Biochemist: The target is a histidine kinase from Chloroflexota: MTTVSPSTQEARILVVEDDPNNRLVITRLLRLAGVAPENIFETESDAAEYLRAHLPDGVDLVLLDLQLPKKDGYEILQELRDDPIWTKLRVVALTANVMRQDVERARAAGFDGFIGKPIDGRRFSDVLHRLLGGESVWTVM

The starting nanobody, numbered sequentially along the chain, is: QVQLVESGGALVQPGGSLRLSCAASGFTVSDYIMRWYRQAPGKEREWVAGMYSGSDRTSYEDSVKGRFTISRDDARNTVYLQMNSLKPEDTAVYYCNVFIGGQYWGQGTQVTVSS

Here is the predicted structure of the unmutated complex.
């Protein structure tokens, strides 16, 4: 038997994004990909604190914007990796900074995947399914 | 070695202006999100402004929007905070900050707004 992954319908997803317009876009894409609305969670910055306070059973995927003005995505990733409860969470970077060095930095920091913004709505469902299935997806569109 | 050195703090009257500088060494300021924080007596350190990496995009805490401007001089590897229309509640120690595998803070510079 292989590892069982959640169906897209059952997947619990945390979106960490400070811009409400970006949060709206991301959550709409998640719903269009088949994620149940009650399984989409949002916070502006403090992912580890949010998880402990509101989602102690965790999530299947964290979509984390790297450009957060109060606490950047690299800081948030480090906090999750340093927390023995959350160190194994799958965390995928979201960023408009898609140059080769940006992707290399995110990979070296230990992100489980990379999605460039603006997110391609027609590809997002496939990208999400692959990520939920355990694949490390590194795409700039 | 990553180092941040703030300067420019002073005593100013309400309504006055002041420019803080953060001279950085050991890294290139444009490659990282550069931030200003402040800490008033008896209060927790609070975020004031941030400048995004790789661009001129900026963000501000609500109480300083329109009065404070963060900027960057890449040739001097220095970040500034221009503070206009200063109020007594802006009185604080101001800190420059960057995250590079860990938190780095300057020593702080005191701003006092008093008549």
């Amino acid at each position: 038997m292989t590892t069982v992954s959640p169906s897209t319908q059952e997947a619990r997803i945390l979106v960490v994004e400070d811009d409400p317009n970006n949060r709206l876009v991301i959550t709409r894409l998640l719903r269009l990909a088949g994620v149940a609305p009650e399984n989409i969670f949002e916070t502006e910055s403090d992912a580890a604190e949010y998880l402990r306070a509101h989602l102690p059973d965790g999530v299947d995927l964290v979509l984390l914007d790297l450009q957060l003005p109060k606490k950047d995505g690299y800081e948030i990733l480090q906090e999750l990796r340093d927390d023995p409860i959350w160190t194994k969470l799958r965390v995928v970077a979201l960023t408009a900074n898609v140059m080769r060095q940006d992707v290399e930095r995110a990979r070296a920091a230990g992100f489980d995947g990379f999605i460039g913004k603006p997110i391609d709505g027609r590809r997002f469902s496939d990208v999400l399914h692959r990520l939920l299935g355990g694949e490390s997806v590194w795409t700039v569109m | 070695q990553v180092q941040l050195v703030e300067s420019g703090g002073a005593l100013v009257q309400p309504g006055g202006s002041l420019r803080l500088s953060c001279a950085a060494s050991g890294f290139t300021v444009s490659d990282y999100i550069m931030r200003w924080y402040r800490q008033a007596p008896g209060k927790e350190r609070e975020w004031v402004a941030g400048m995004y990496s790789g661009s001129d995009r900026t963000s501000y805490e609500d109480s300083v929007k329109g009065r404070f401007t963060i900027s960057r001089d890449d040739a001097r590897n220095t970040v500034y905070l221009q503070m206009n229309s200063l109020k007594p509640e802006d009185t604080a120690v101001y800190y420059c900050n960057v995250f590079i595998g860990g938190q780095y803070w300057g020593q702080g510079t005191q701003v006092t707004v008093s008549s």

Structural biologist: Every structure and effect here comes from computational prediction rather than measurement.

Biochemist: The first step is Y to F at position 52, in the binder's CDR2, where the tyrosine rests against the target's Q67 and P69.

Structural biologist: That is predicted to be harmless, but brings no gain, so the starting design stays. Phenylalanine keeps both contacts, suggesting the hydroxyl is dispensable.

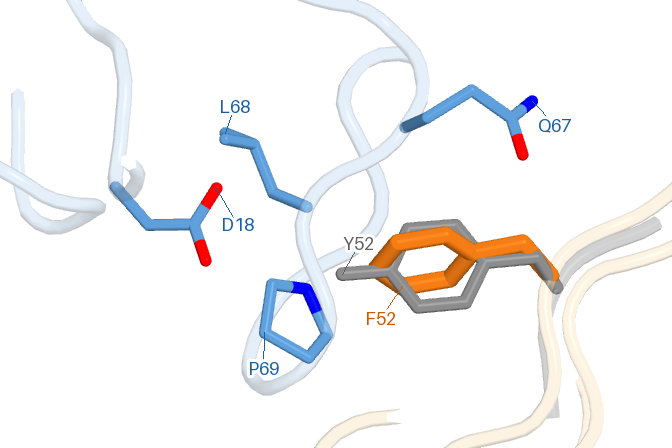
Y to F at position 52 near target Q67 and P69, with the old side chain gray, the new one orange and target residues blue. Only one of the repeated predictions is pictured each time, with dashes for its possible hydrogen bonds; the text follows the consensus of the predictions, so the two can differ.

Biochemist: What about R to K at position 35 with S to E at 53? In CDR1, R35 lies against target K70, hydrogen-bonds to its backbone and forms a salt bridge with E75. In CDR2, S53 hydrogen-bonds to target Q67 and N97.

Structural biologist: The variant is a far poorer predicted binder, with no reliable placement on the target. This step alone cannot separate the two mutations.

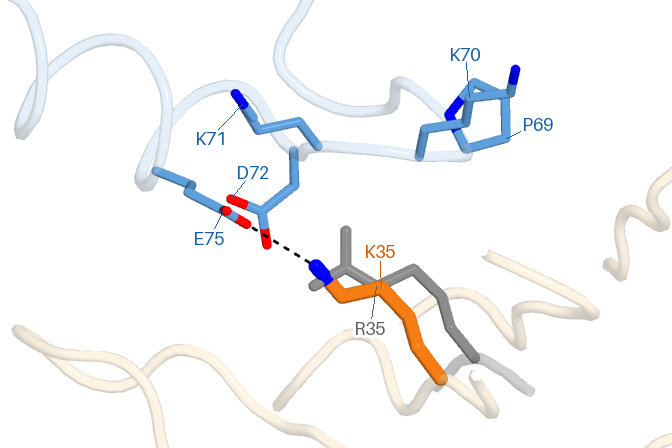
R to K at position 35, near target K70 and E75.

Biochemist: Next come I to T at position 33, where CDR1 touches target Q67 and D72, and Y to K at 52, beside Q67 and P69.

Structural biologist: Together they are predicted to be very harmful, leaving the binding mode uncertain. Both give up hydrophobic surface, though either could be responsible.

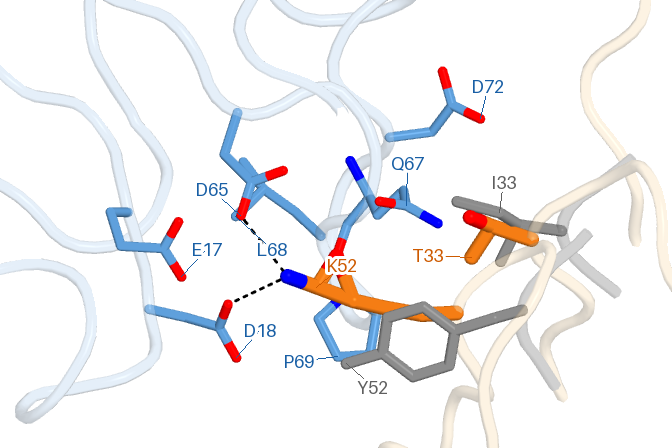
I to T at position 33 and Y to K at 52, near target Q67, P69 and D72.

Biochemist: And F to Y at position 99? This CDR3 ring sits against Y74, E75 and Q78 on a target helix.

Structural biologist: It is predicted to be harmless, without earning a place. Tyrosine loses Q78 but keeps Y74 and E75, so a hydroxyl seems tolerated.

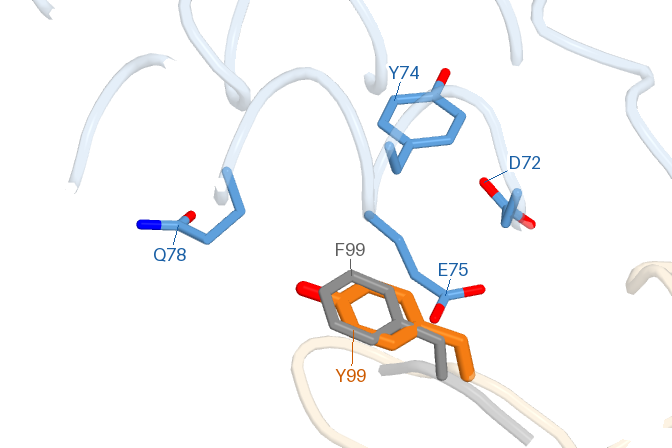
F to Y at position 99, near target Y74, E75 and Q78.

Biochemist: Suppose that helix contact changes by F to L at position 99, alongside G to R at 102, a CDR3 residue without a stable target contact.

Structural biologist: We get a much poorer predicted binder that finds no clear position. Leucine may cover the helix less well, or arginine may restrict the loop.

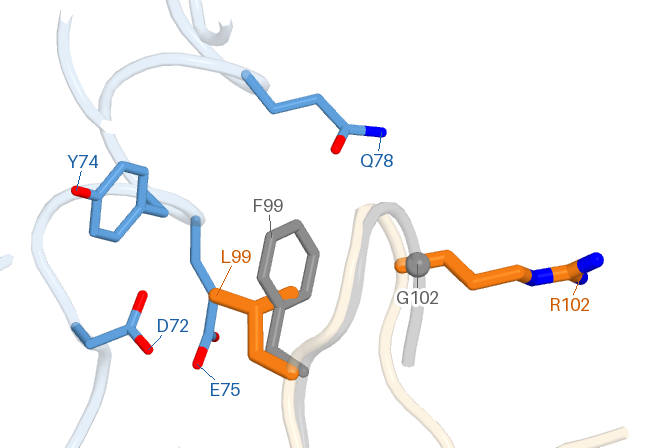
F to L at position 99 and G to R at 102, overlaid on the earlier pose near target Y74, E75 and Q78.

Biochemist: How does S to E at position 53 fare alone, replacing the serine bonded to target Q67 and N97?

Structural biologist: It is predicted to be severely harmful, and no convincing complex forms. A longer, charged side chain apparently fits badly with these neighbours. That could account for the earlier pairing with K35.

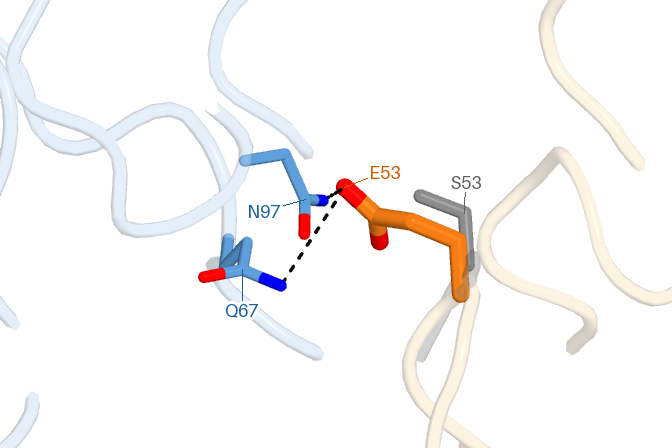
S to E at position 53, near target Q67 and N97.

Biochemist: Take F to K at position 99, again the ring against target Y74, E75 and Q78.

Structural biologist: This is a far poorer predicted binder, with no dependable pose. Although E75 offers an opposite charge, the site probably needs a broad, flat side chain.

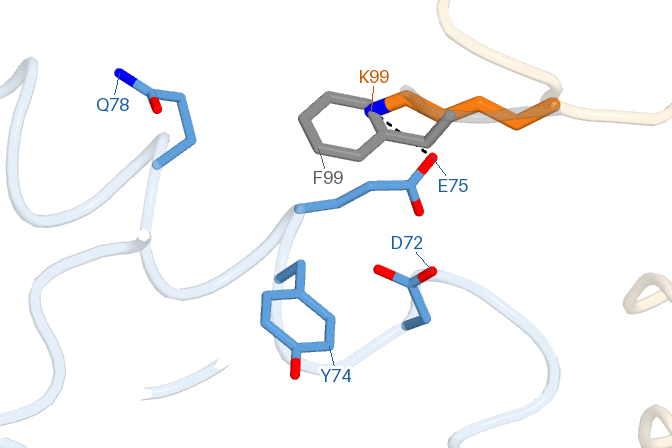
F to K at position 99, near target Y74, E75 and Q78.

Biochemist: What of Y to G at position 52, removing the ring beside target Q67 and P69?

Structural biologist: The mutation is predicted to be very harmful, and the docking becomes uncertain. Since phenylalanine is tolerated, the ring likely matters; aromatic faces stack well on proline.

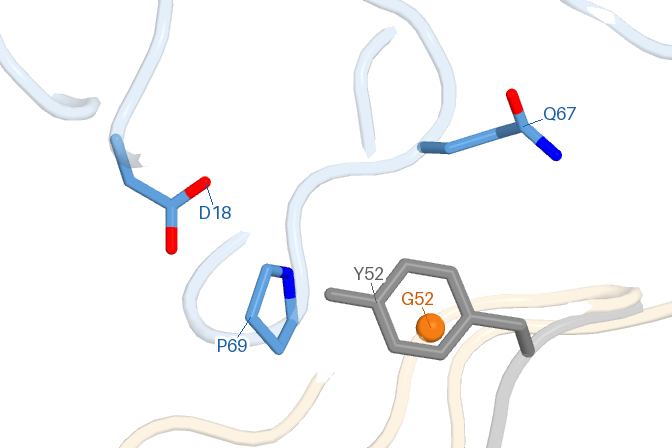
Y to G at position 52, near target Q67 and P69.

Biochemist: Now I to H at position 33 accompanies S to E at 53. The isoleucine touches target Q67 and D72, and the serine bonds to Q67 and N97.

Structural biologist: This is a better predicted binder and becomes the best design so far. H33 meets target P69, and E53's backbone bonds to N97. Binder Y52 also reaches L68, R57 bonds to Q67, and F99's backbone bonds to R105. Binder R35 and S59 lose their packing against K70 and P69, respectively. Since E53 alone is harmful, H33 seems to accommodate it, perhaps by shifting the fit.

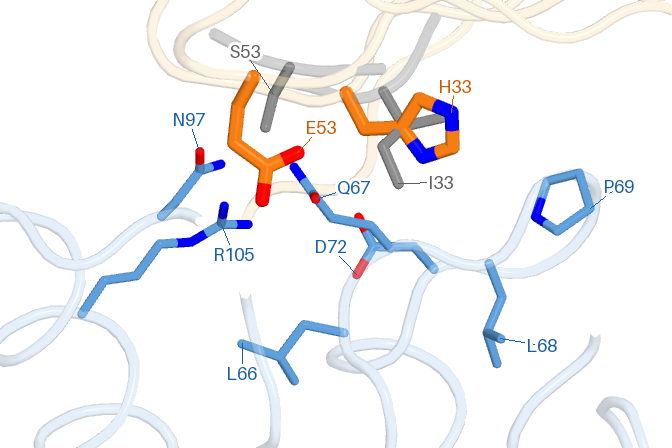
I to H at position 33 and S to E at 53, near target Q67, P69, D72 and N97.

Biochemist: From that design, consider E to H at position 53, whose backbone bonds to target N97.

Structural biologist: It is predicted to be harmful, so E53 stays. The N97 bond survives, but binder Y37 loses its bond to target K70, and F99 its bond to R105. The local contacts don't explain why.

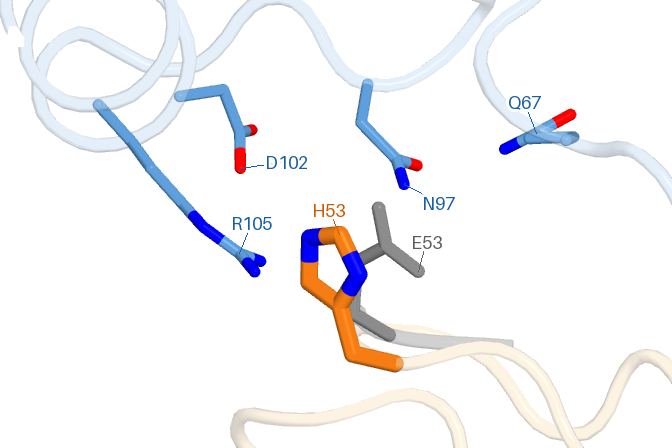
E to H at position 53, near target Q67 and N97.

Biochemist: Then there is R to E at position 35, where arginine binds the target's K70 backbone and E75.

Structural biologist: Reversing the charge gives a far poorer predicted binder with no settled orientation. Glutamate would probably repel E75, and cannot donate the hydrogen bond.

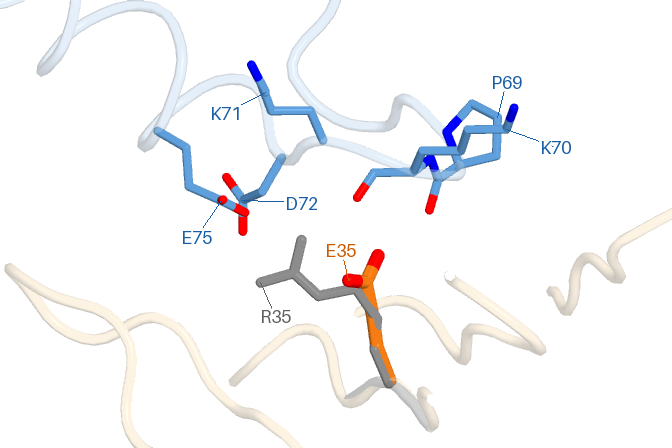
R to E at position 35, overlaid on the earlier pose near target K70 and E75.

Biochemist: How about Y to K at position 32? This CDR1 tyrosine leans on target R105.

Structural biologist: That is a poorer predicted binder. Lysine puts a positive charge near R105, and repulsion may be why binder F99 loses its backbone bond there.

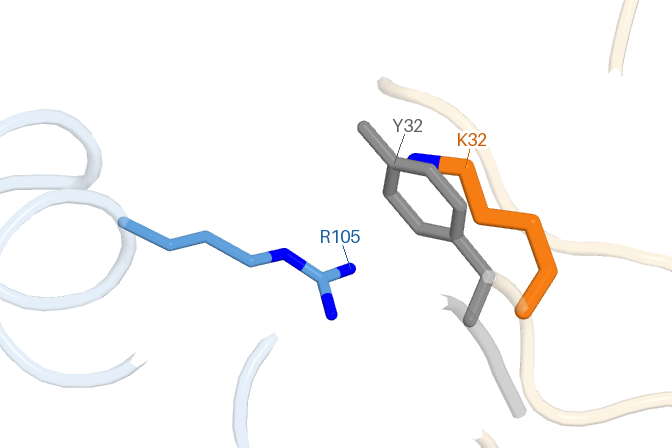
Y to K at position 32, near target R105.

Biochemist: And R to Y at position 35, replacing the partner of target K70 and E75?

Structural biologist: It is predicted to be highly harmful, with no trustworthy arrangement. A neutral ring cannot form the salt bridge, which points to a need for positive charge.

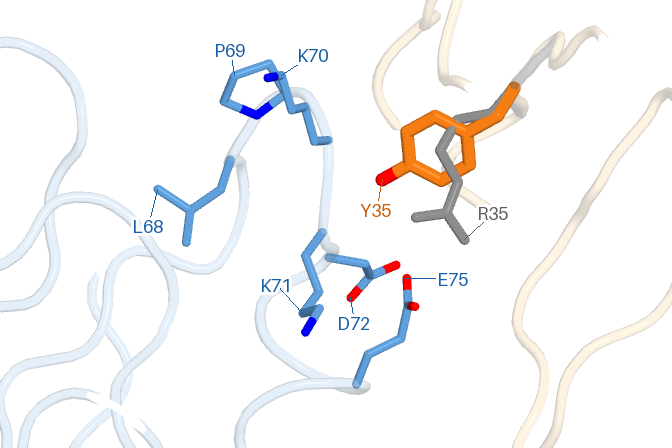
R to Y at position 35, overlaid on the earlier pose near target K70 and E75.

Biochemist: We return to Y to F at position 52, where tyrosine now touches target Q67, L68 and P69.

Structural biologist: This time it is predicted to be helpful, and F52 joins the best design so far. The same three contacts remain, so they don't explain the gain. Perhaps the shifted fit suits a less polar ring.

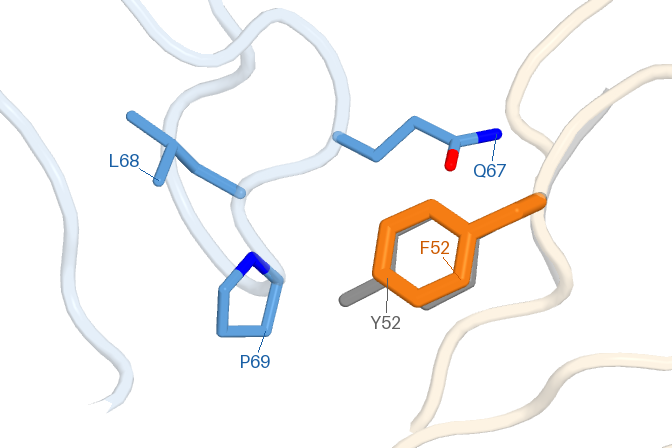
Y to F at position 52, near target Q67, L68 and P69.

Biochemist: Another step pairs Y to K at position 32 with F to N at 99. Y32 contacts target R105, while F99 covers Y74, E75 and Q78 and bonds to R105 through its backbone.

Structural biologist: The result is a much poorer predicted binder whose position is unresolved. K32 is unfavorable in its earlier step, and losing the ring at 99 plausibly adds to that.

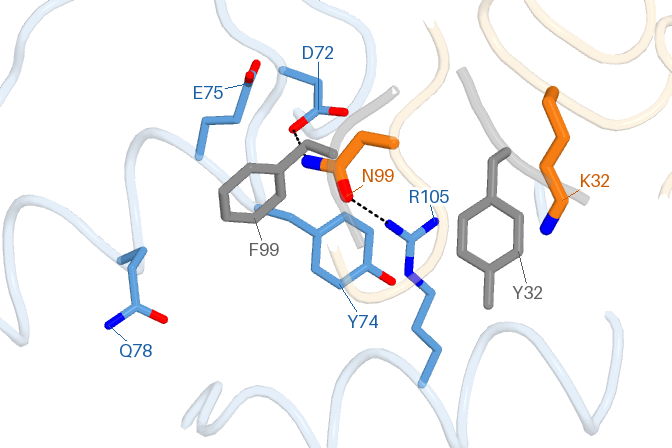
Y to K at position 32 and F to N at 99, near target Y74, E75, Q78 and R105.

Biochemist: What does R to K at position 35 do by itself? Arginine still binds the target's K70 backbone and E75.

Structural biologist: It yields a better predicted binder and is carried forward. Lysine keeps both interactions and also nestles against K70. Binder H33 trades P69 for a hydrogen bond to D72, while framework Y37 and W47 lose their bonds to the target backbone. A slimmer positive group may fit this loop more closely.

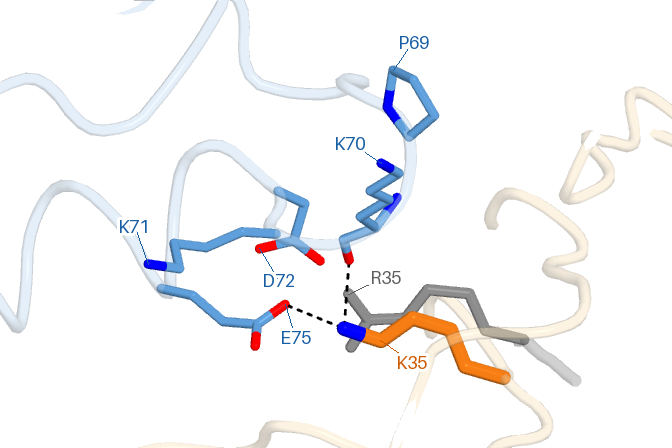
R to K at position 35, near target K70, D72 and E75.

Biochemist: Consider Y to H at position 32, against target R105, with S to Q at 59, a CDR2 residue that only grazes P69.

Structural biologist: The pair is predicted to be very harmful and is not kept. H32 hydrogen-bonds to R105 and Q59 lies against P69, so the contacts don't explain the loss, and neither mutation can be singled out.

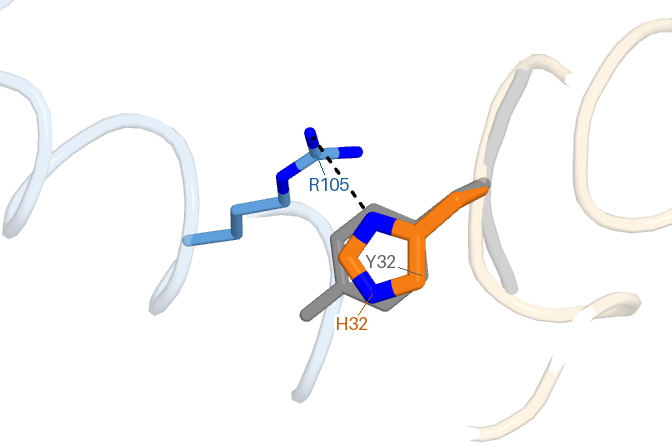
Y to H at position 32, near target R105.

Biochemist: Which design is best overall?

Structural biologist: The one carrying H33, K35, F52 and E53, a far better predicted binder than the start, with a confidently modelled interface: QVQLVESGGALVQPGGSLRLSCAASGFTVSDYHMKWYRQAPGKEREWVAGMFEGSDRTSYEDSVKGRFTISRDDARNTVYLQMNSLKPEDTAVYYCNVFIGGQYWGQGTQVTVSS

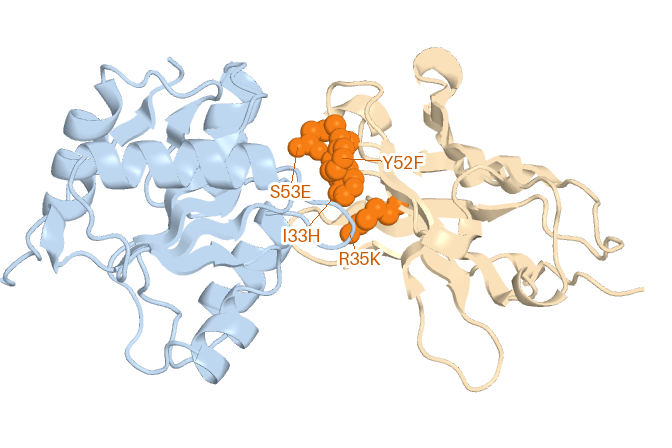
The final complex, with the target pale blue, the binder pale orange and the changed side chains as orange spheres.

Biochemist: So what does this target want from a binder?

Structural biologist: The predictions favor a close hold on the target's loop from Q67 to D72. That means an aromatic ring at binder position 52, preferably phenylalanine in this setting, and a positive residue at 35, preferably lysine, for the K70 backbone and E75. H33 bonds to D72, and E53 is favored only in its company. Binder W47, R57 and Q103 add contacts, though they are never varied.

On the target's helices, the predictions favor an aromatic residue at binder position 99 against Y74, E75 and Q78, and tyrosine at 32 against R105. They argue against removing the rings at 52 or 99, losing the positive charge at 35, or placing lysine at 32.